An arginine on one strand of the target, a DUF4926 domain-containing protein from an Acidobacteriota bacterium, sits among acidic side chains from the light chain (LC) of an antibody Fv. Nearby, the heavy chain (HC) covers a largely hydrophobic surface. All structures and binding effects here come from computation, not measurement.

Target: MEIPSKVSIFNKTLEMKGKPGMLIAVNDTGGYYEVVMEVQQRNHTVLFPIGETVVIFNEAVPTIAADFEVER

Starting Fv: VH: QVQLVQSGAEVKKPGASVKVSCKASGYTFTYYLIHWVRQAPGQGLEWMGTIIPYFGSANYAQKFQGRVSMTRDTSTSTVYMELSSLRYEDTAVYYCARGEPILGLALNDNGPDGIIYWGQGTLVTVSS VL: QSVLTQPASVSGSPGQSITISCTGTSSDVGSYDYVSWYQQHPGKAPKLMIYEDDLRPSGVSSRFSGSKSGNTASLTISGLQAEDEADYYCFSSLRSLRYVFGGGTKLTVL

Folding the sequences together gives this model.
């Protein structure tokens, strides 16, 4: 996993359903992600609880040949 | 009304430790960072570290790494700063101050994210 | 250790404009690192004058403005008044929730 990385954030409590951001740190001991994202038209570092947040990395992903084979 | 109330002045000998408390009221304690900032007589402001009350973790200025510990008690809305191996140059007023909101917890706070609320300060004097 | 450099002192006459600089490295005053400015009168806690480089909190005079370009943040005070005589500190957020104060600037109004 490369940091910093472009990500999509899913968090139920904040009703985030794929909000874009830049993951800049994972604090395993503290239990949070550090994500730079736009809040009120300005970038801020937002701290997300790891156990309540799903992070999807927005990398250029190859065509999903694995999905086609999994259907088998 | 947001308030930060600190423990009283202390006199310590070199090599001792000091623990300063800061009790917060008037807001949701776990939703904001708390900075510890000191000011030696006639000198500037010096950031010592920041505690993140919701997560219980802290970040320290490199200068204090290994000598400072910042903790909190969410049941009493209180943060603590402990400085060990005291030296004469540690004589200063120590402030707690409320930092920015933890935006992953409370995105609807529209107030300034700069430091507005300071404790009254705690004088720590290190002398023989 | 990160360092923010301010001039030790500046002076101006009533009614004039002055600017206080705050210079760091790209990691201290970079595109993700907001600068705030604090005014401190003797014996008092610091007062927030500018946050997020250029935003002014409610109750702070519009004579105070902030800007940032490259590695330098600036506080400008127009229409200088006697009560503006104080110490001024810049304060920068750094990555991973670390912070630093500038060394402070004493403003004298002559």
């Amino acid at each position: 996993m490369e940091i910093p990385s472009k990500v999509s954030i899913f968090n139920k409590t904040l009703e985030m359903k794929g909000k874009p951001g830049m993951l800049i740190a994972v604090n395993d001991t503290g239990g949070y992600y550090e994500v730079v994202m736009e809040v009120q038209q300005r970038n801020h570092t937002v701290l997300f609880p790891i156990g309540e947040t799903v992070v999807i990395f927005n990398e250029a992903v190859p065509t999903i040949a694995a999905d086609f084979e999994v259907e088998r | 009304q947001v308030q930060l109330v600190q423990s009283g002045a202390e006199v310590k000998k070199p090599g001792a430790s000091v623990k300063v408390s800061c009790k917060a009221s008037g807001y949701t304690f776990t939703y904001y960072l708390i900075h510890w900032v000191r000011q030696a007589p006639g000198q500037g402001l010096e950031w010592m570290g920041t505690i993140i009350p919701y997560f219980g973790s802290a970040n320290y200025a490199q200068k204090f790494q290994g000598r400072v510990s910042m903790t909190r008690d969410t049941s009493t809305s209180t943060v603590y700063m402990e400085l060990s191996s005291l030296r004469y140059e540690d004589t200063a007023v120590y402030y707690c101050a409320r930092g920015e909101p933890i935006l992953g917890l409370a995105l609807n706070d529209n107030g300034p994210d700069g430091i507005i609320y300071w404790g009254q300060g705690t004088l720590v004097t290190v002398s023989s | 250790q990160s360092v923010l450099t301010q001039p030790a002192s500046v002076s101006g006459s009533p009614g004039q404009s002055i600017t206080i600089s705050c210079t760091g490295t790209s990691s201290d005053v970079g595109s993700y690192d907001y600068v705030s400015w604090y005014q401190q009168h003797p014996g008092k806690a610091p007062k927030l004058m500018i946050y997020e480089d250029d935003l002014r909190p409610s109750g702070v005079s519009s004579r105070f403005s902030g800007s940032k370009s490259g590695n330098t943040a600036s506080l400008t005070i127009s229409g200088l008044q006697a009560e503006d005589e104080a110490d001024y500190y810049c304060f920068s957020s750094l990555r991973s929730l670390r912070y630093v104060f500038g060394g402070g600037t004493k403003l004298t109004v002559l």

Numbering is sequential along each chain. Initially, LC Glu52 and Asp54 form salt bridges with target Arg42, while HC Ile52, Phe55 and Ile102 and LC Leu97 surround target Leu47. Each design is made from and compared with the parent sequence, the best so far, and only improvements are carried forward.

The first design makes the replacement HC Gly104→Trp in CDR-H3, where glycine only grazes target Leu14 and Val46 through Pro49. Incorporating it is predicted to boost affinity, and it joins the parent sequence. The pose shifts, and tryptophan lies against target Met16, Lys19, Met37, Val39 and Val46, probably burying nonpolar surface that glycine cannot cover. HC Pro112 and LC Glu52 also gain contact with target His44.

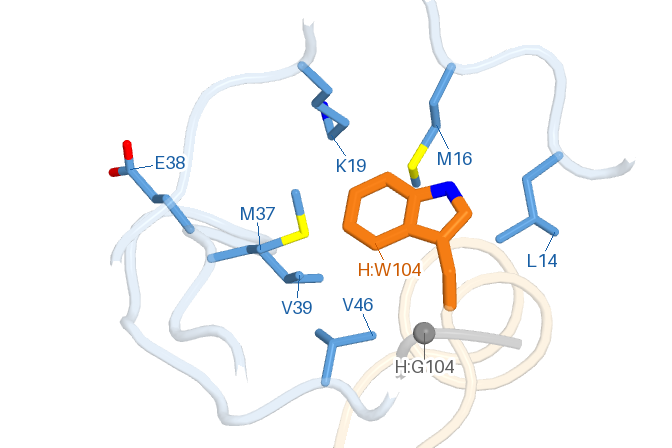
HC Gly104→Trp near target Met16, Lys19, Met37, Val39 and Val46, with the old residue gray and overlaid on the new pose, the new one orange and the target blue. Only one of the repeated predictions is pictured each time, with dashes for its possible hydrogen bonds; the text counts only contacts that most of the models share.

The next design pairs HC Pro112→Gln in CDR-H3 with LC Tyr34→Leu in CDR-L1. The proline rests on target His44, and the tyrosine hydrogen-bonds to the backbone of target Asn43. The thing to know about this pair is that it weakens the modelled interaction. Both contacts disappear, and LC Glu52 loses its salt bridge to target Arg42 and hydrogen bond to His44. Either replacement could be responsible.

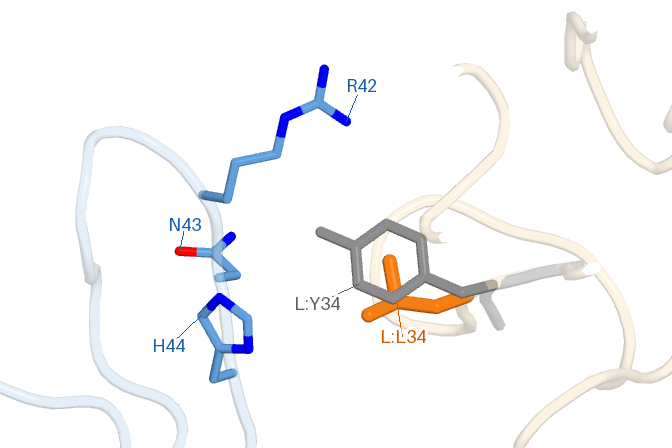
LC Tyr34→Leu beside target Arg42, Asn43 and His44.

HC Leu105→Phe enlarges a CDR-H3 residue that touches target Leu14. According to the structural model, binding is essentially unaffected. The ring meets the same leucine and apparently adds little.

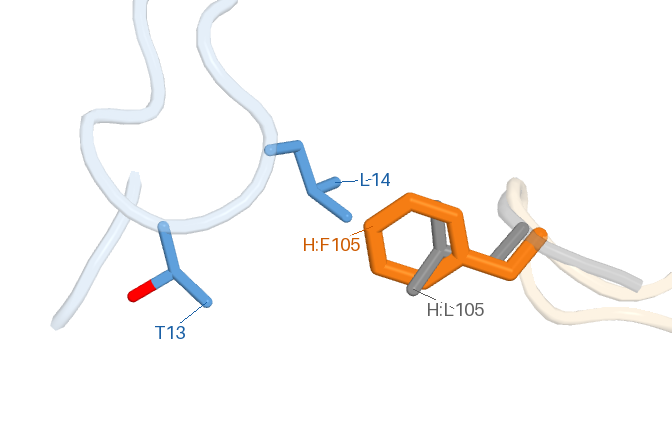
HC Leu105→Phe beside target Thr13 and Leu14.

LC Gly30→Tyr alters a CDR-L1 position with no consistent target contact. Incorporating it is not expected to alter affinity much. Tyrosine merely brushes target Met22 and Ile24, probably too lightly to matter.

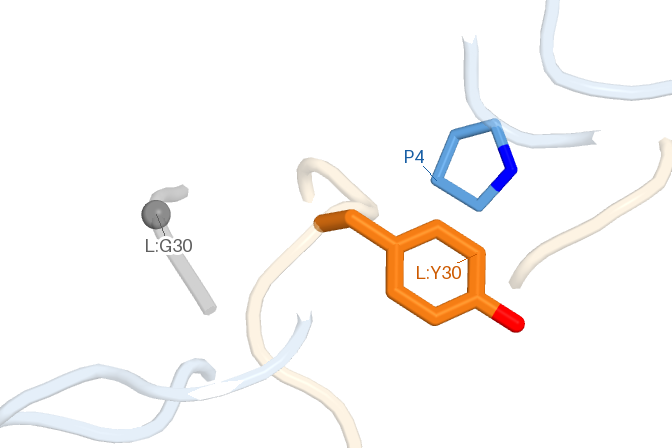
LC Gly30→Tyr with target Pro4, the old binder overlaid on the new pose.

Another design combines HC Asp113→Thr in CDR-H3 with LC Ser96→His in CDR-L3. The aspartate has no lasting target partner, and the serine just reaches target Glu34. The thing to know here is that the predicted interaction strengthens, so both enter the parent sequence. Histidine hydrogen-bonds to Glu34, while threonine skims target His44. HC Leu107 gains target Val46, although HC Pro112 and LC Glu52 lose their His44 contacts. The new hydrogen bond plausibly helps, but neither replacement is tested alone.

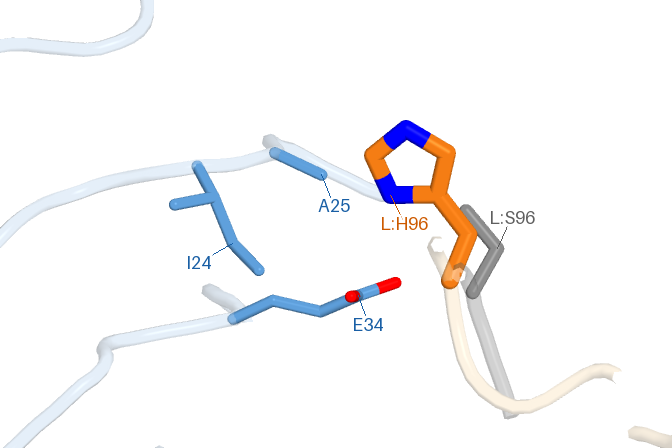
LC Ser96→His beside target Ile24, Ala25 and Glu34.

HC Leu105→Pro changes the leucine resting on target Leu14. According to the structural model, binding increases, and proline is kept. It contacts target Leu14 and Glu15, while HC Tyr54, Phe55 and Ile102 gain target Leu14, Phe48 and Thr45, respectively. Since phenylalanine makes little difference here, the benefit may come from proline restricting the backbone to a shape that fits.

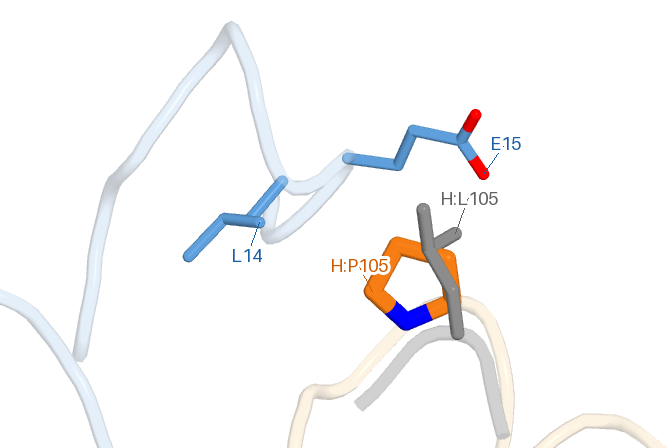
HC Leu105→Pro beside target Leu14 and Glu15.

LC Ser31→Asp in CDR-L1 comes together with LC Asp54→Glu in CDR-L2. The serine grazes target Asn43, and Asp54 pairs with target Arg42. Incorporating both is predicted to leave affinity about the same. The new Asp31 has no stable contact, and glutamate preserves the salt bridge, so the interface chemistry changes little.

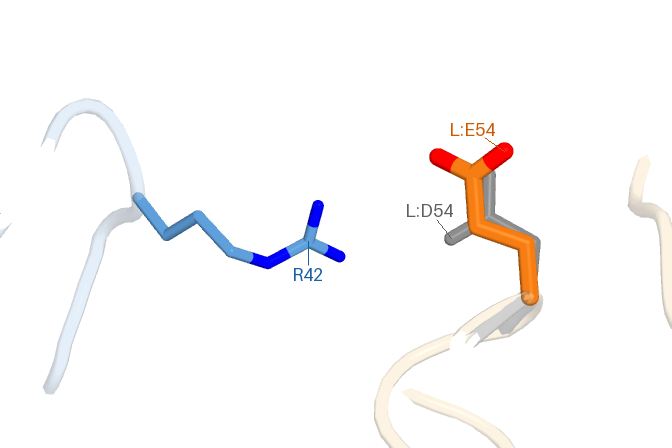
LC Asp54→Glu beside target Arg42, the old binder overlaid on the new pose.

LC Leu55→Phe replaces a CDR-L2 side chain lying against target Arg42. The thing to know is that it leaves the computed interaction largely alone. Phenylalanine takes over the contact, and LC Tyr34 also meets the arginine, suggesting that extra packing here is worth little.

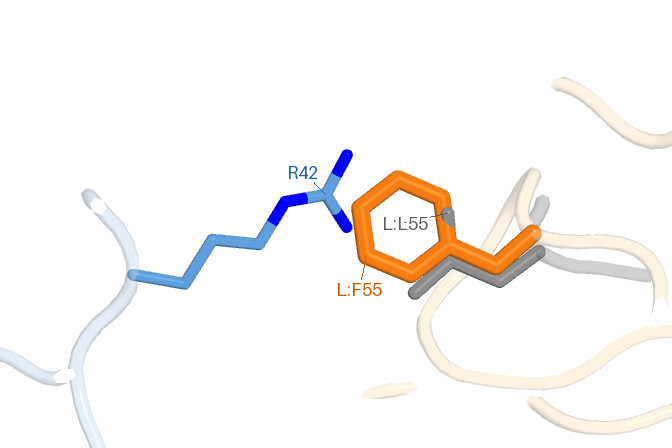
LC Leu55→Phe beside target Arg42.

HC Phe55→Trp changes the CDR-H2 ring nestled against target Gly31, Tyr32, Leu47, Phe48 and Pro49. According to the structural model, binding decreases sharply. Tryptophan keeps most of that packing and hydrogen-bonds to the Gly31 backbone. However, HC Tyr54, Ile102 and Trp104 lose packing against target Leu14, Thr45 and Glu15, respectively, even as HC Leu107 gains target Val39. The larger ring may fit only by displacing its neighbors.

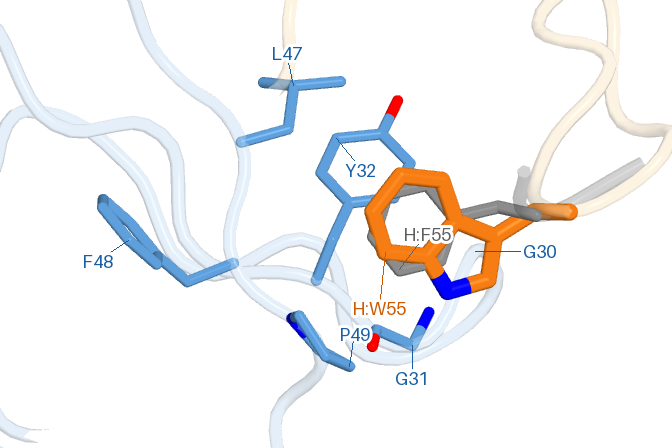
HC Phe55→Trp among target Gly31, Tyr32, Leu47, Phe48 and Pro49.

LC Asp54→Tyr puts a neutral aromatic in place of a salt-bridge partner of target Arg42. Incorporating it is expected to make little difference to affinity. The pose shifts, and tyrosine both lies against the arginine and hydrogen-bonds to it, perhaps compensating for the lost charge pair.

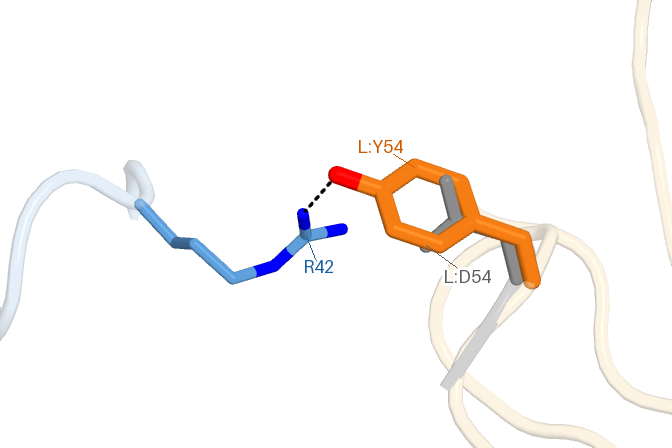
LC Asp54→Tyr beside target Arg42.

The next design joins HC Phe55→Asn with HC Leu107→Gln in CDR-H3. The phenylalanine covers the patch around target Tyr32 and Leu47, and the leucine touches target His44 and Val46. The thing to know about this combination is that it greatly weakens the predicted interaction. In a shifted pose, asparagine hydrogen-bonds to the backbone of target Gly30, glutamine disengages, and HC Tyr54 hydrogen-bonds to target Glu52. The polar gains probably cannot repay the lost hydrophobic packing, though each replacement's share is unknown.

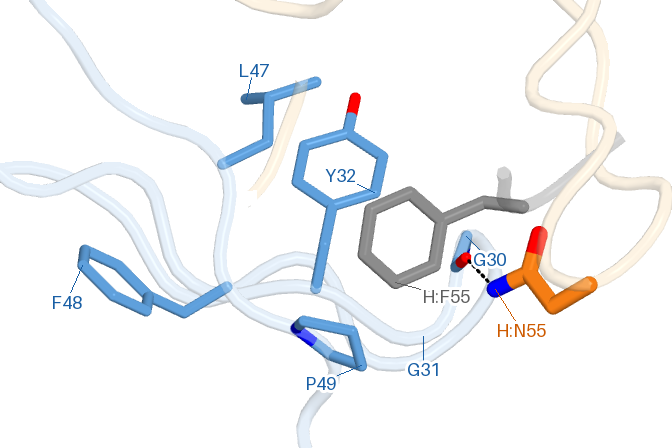
HC Phe55→Asn among target Gly30, Tyr32, Leu47 and Pro49.

LC Leu55→Gln makes a neighbor of target Arg42 polar. According to the structural model, binding hardly changes. Glutamine lies against the arginine as leucine and phenylalanine do, so this contact seems undemanding.

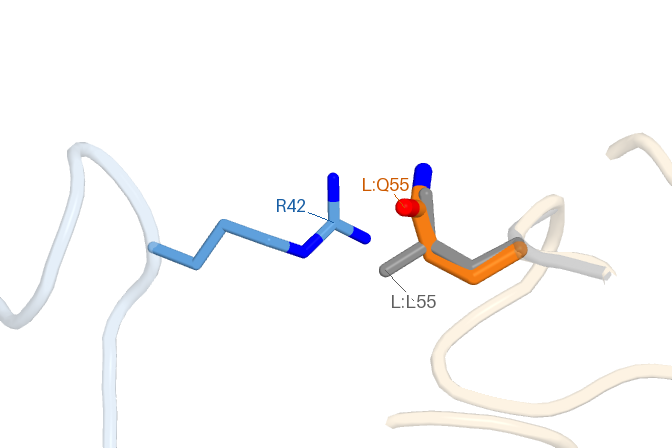
LC Leu55→Gln beside target Arg42, the old binder overlaid on the new pose.

HC Phe55→His places a smaller, more polar ring where phenylalanine meets target Gly31, Tyr32 and Leu47 through Pro49. Incorporating it is predicted to reduce affinity greatly. Histidine retains only Tyr32, and HC Tyr54 and Leu103 lose target Leu14. An aromatic ring alone appears insufficient without suitable size and hydrophobicity.

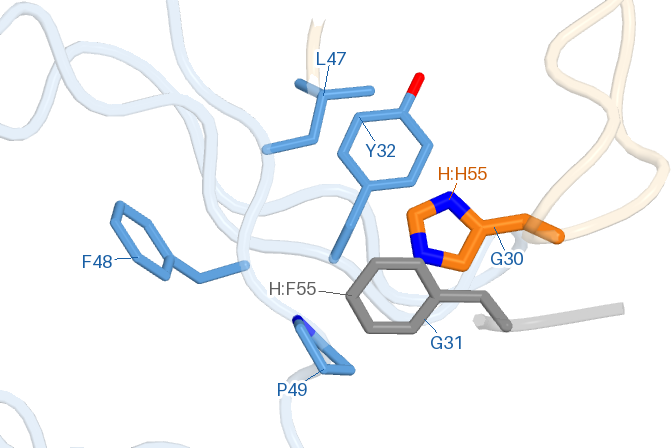
HC Phe55→His among target Gly31, Tyr32, Leu47, Phe48 and Pro49.

HC Asn110→Lys changes a CDR-H3 residue that hydrogen-bonds to target Gln40. The thing to know is that the modelled interaction stays about as strong. Lysine keeps that bond and stretches along target Val39, Gln40 and His44. The contacts do not explain why this brings no gain.

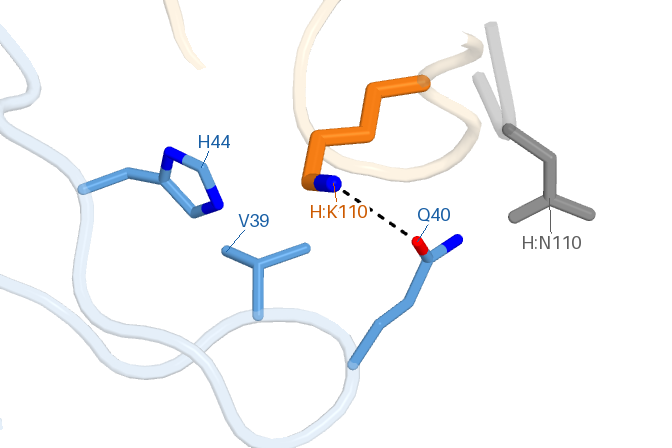
HC Asn110→Lys beside target Val39, Gln40 and His44.

HC Asn110→Val swaps the same partner of target Gln40 for a nonpolar residue. According to the structural model, binding is largely unaffected. Valine makes no persistent contact, which suggests that the hydrogen bond contributes little.

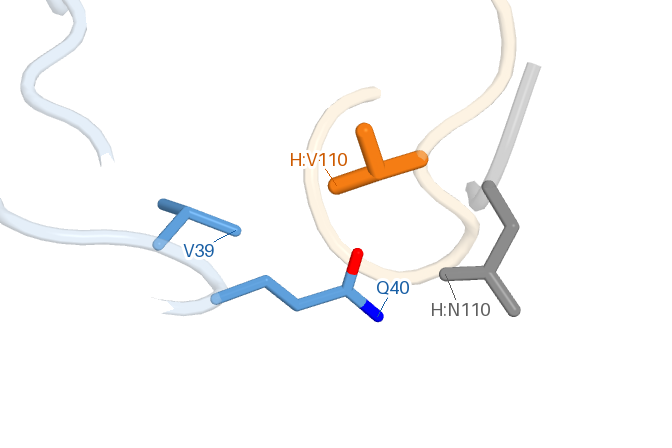
HC Asn110→Val beside target Val39 and Gln40.

HC Phe55→Ser replaces the ring on the target's Tyr32 and Leu47 patch with a small hydroxyl side chain. Incorporating it is expected to reduce affinity steeply. Serine only brushes target Gly30 and Tyr32, and other HC residues lose contacts with target Leu14 and Thr45. It is probably too short and polar to cover the patch.

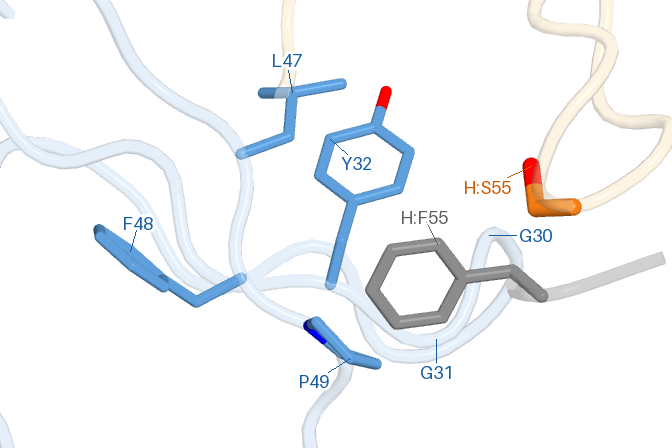
HC Phe55→Ser among target Gly30, Tyr32, Leu47 and Pro49.

HC Leu103→Pro alters a CDR-H3 residue that touches target Leu14 in the parent sequence. The thing to know about this replacement is that it severely weakens the predicted interaction. Proline meets target Val46 instead, and adjacent HC Ile102 loses both its contact with target Thr45 and its backbone-to-backbone hydrogen bond with target Leu47. Proline's constraint likely distorts the loop where it pairs with the target strand.

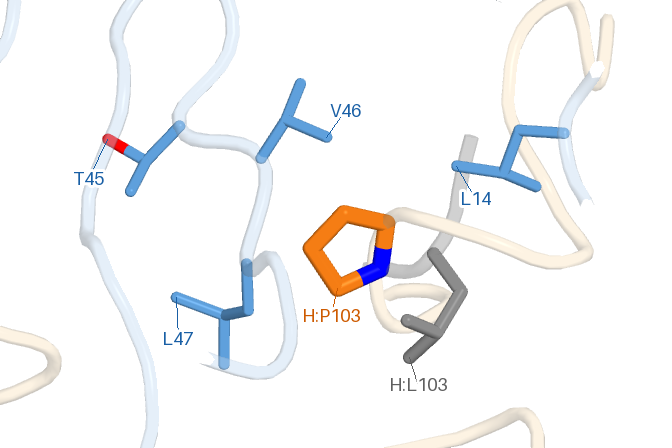
HC Leu103→Pro beside target Leu14, Thr45, Val46 and Leu47.

HC Ser57→Asp adds charge in CDR-H2, where serine lightly touches target Gly30 and Tyr32. According to the structural model, binding stays about the same. Aspartate presses against both and hydrogen-bonds to target Asn27 and Tyr32, while HC Trp104 gains target Leu14. Losses may offset this, as HC Tyr54 and Leu103 leave Leu14 and HC Phe55 leaves target Phe48.

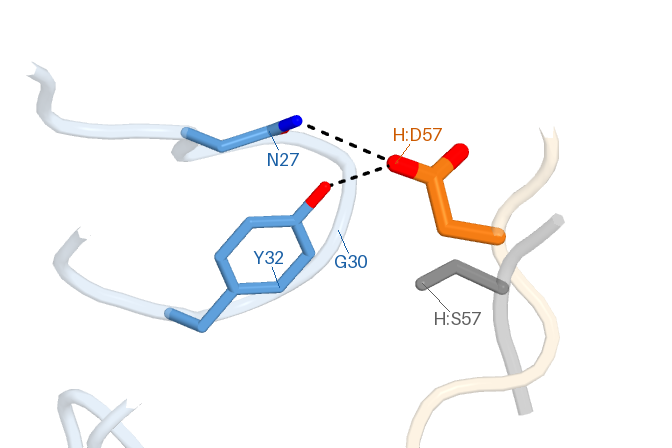
HC Ser57→Asp beside target Asn27, Gly30 and Tyr32.

The best design overall carries HC Gly104→Trp, Leu105→Pro and Asp113→Thr with LC Ser96→His. It is predicted to bind far better than the starting Fv, with a confidently modelled interface.

Final Fv: VH: QVQLVQSGAEVKKPGASVKVSCKASGYTFTYYLIHWVRQAPGQGLEWMGTIIPYFGSANYAQKFQGRVSMTRDTSTSTVYMELSSLRYEDTAVYYCARGEPILWPALNDNGPTGIIYWGQGTLVTVSS VL: QSVLTQPASVSGSPGQSITISCTGTSSDVGSYDYVSWYQQHPGKAPKLMIYEDDLRPSGVSSRFSGSKSGNTASLTISGLQAEDEADYYCFSSLRHLRYVFGGGTKLTVL

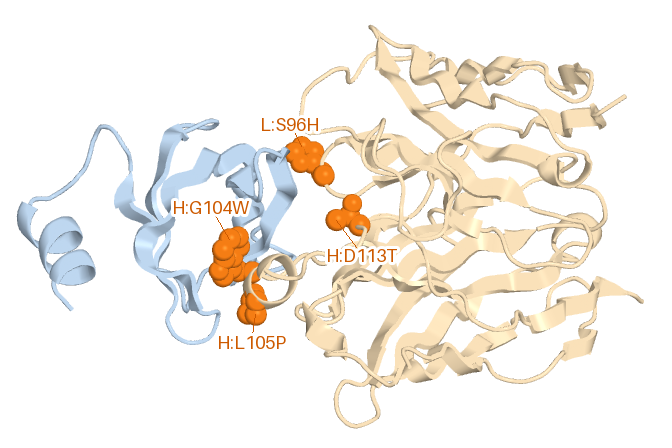
The whole final complex, with the target pale blue, the binder pale orange and side chains that differ from the start as orange spheres.

The predictions favor a binder that covers this target's hydrophobic strands with closely fitted HC side chains. That means tryptophan at HC 104 to reach target Met16, Val39 and Val46, proline at HC 105 beside target Leu14 and Glu15, and phenylalanine at HC 55 against target Tyr32 and Leu47 through Pro49. They also favor histidine at LC 96 facing target Glu34, together with threonine at HC 113. Around target Arg42, LC Glu52 keeps its salt bridge in the best design, while LC 54 and 55 accept varied side chains without gain, as does HC 110 near target Gln40.

They disfavor larger, smaller or more polar residues at HC 55, proline at HC 103 beside the backbone pairing with target Leu47, and the combination of HC Pro112→Gln with LC Tyr34→Leu.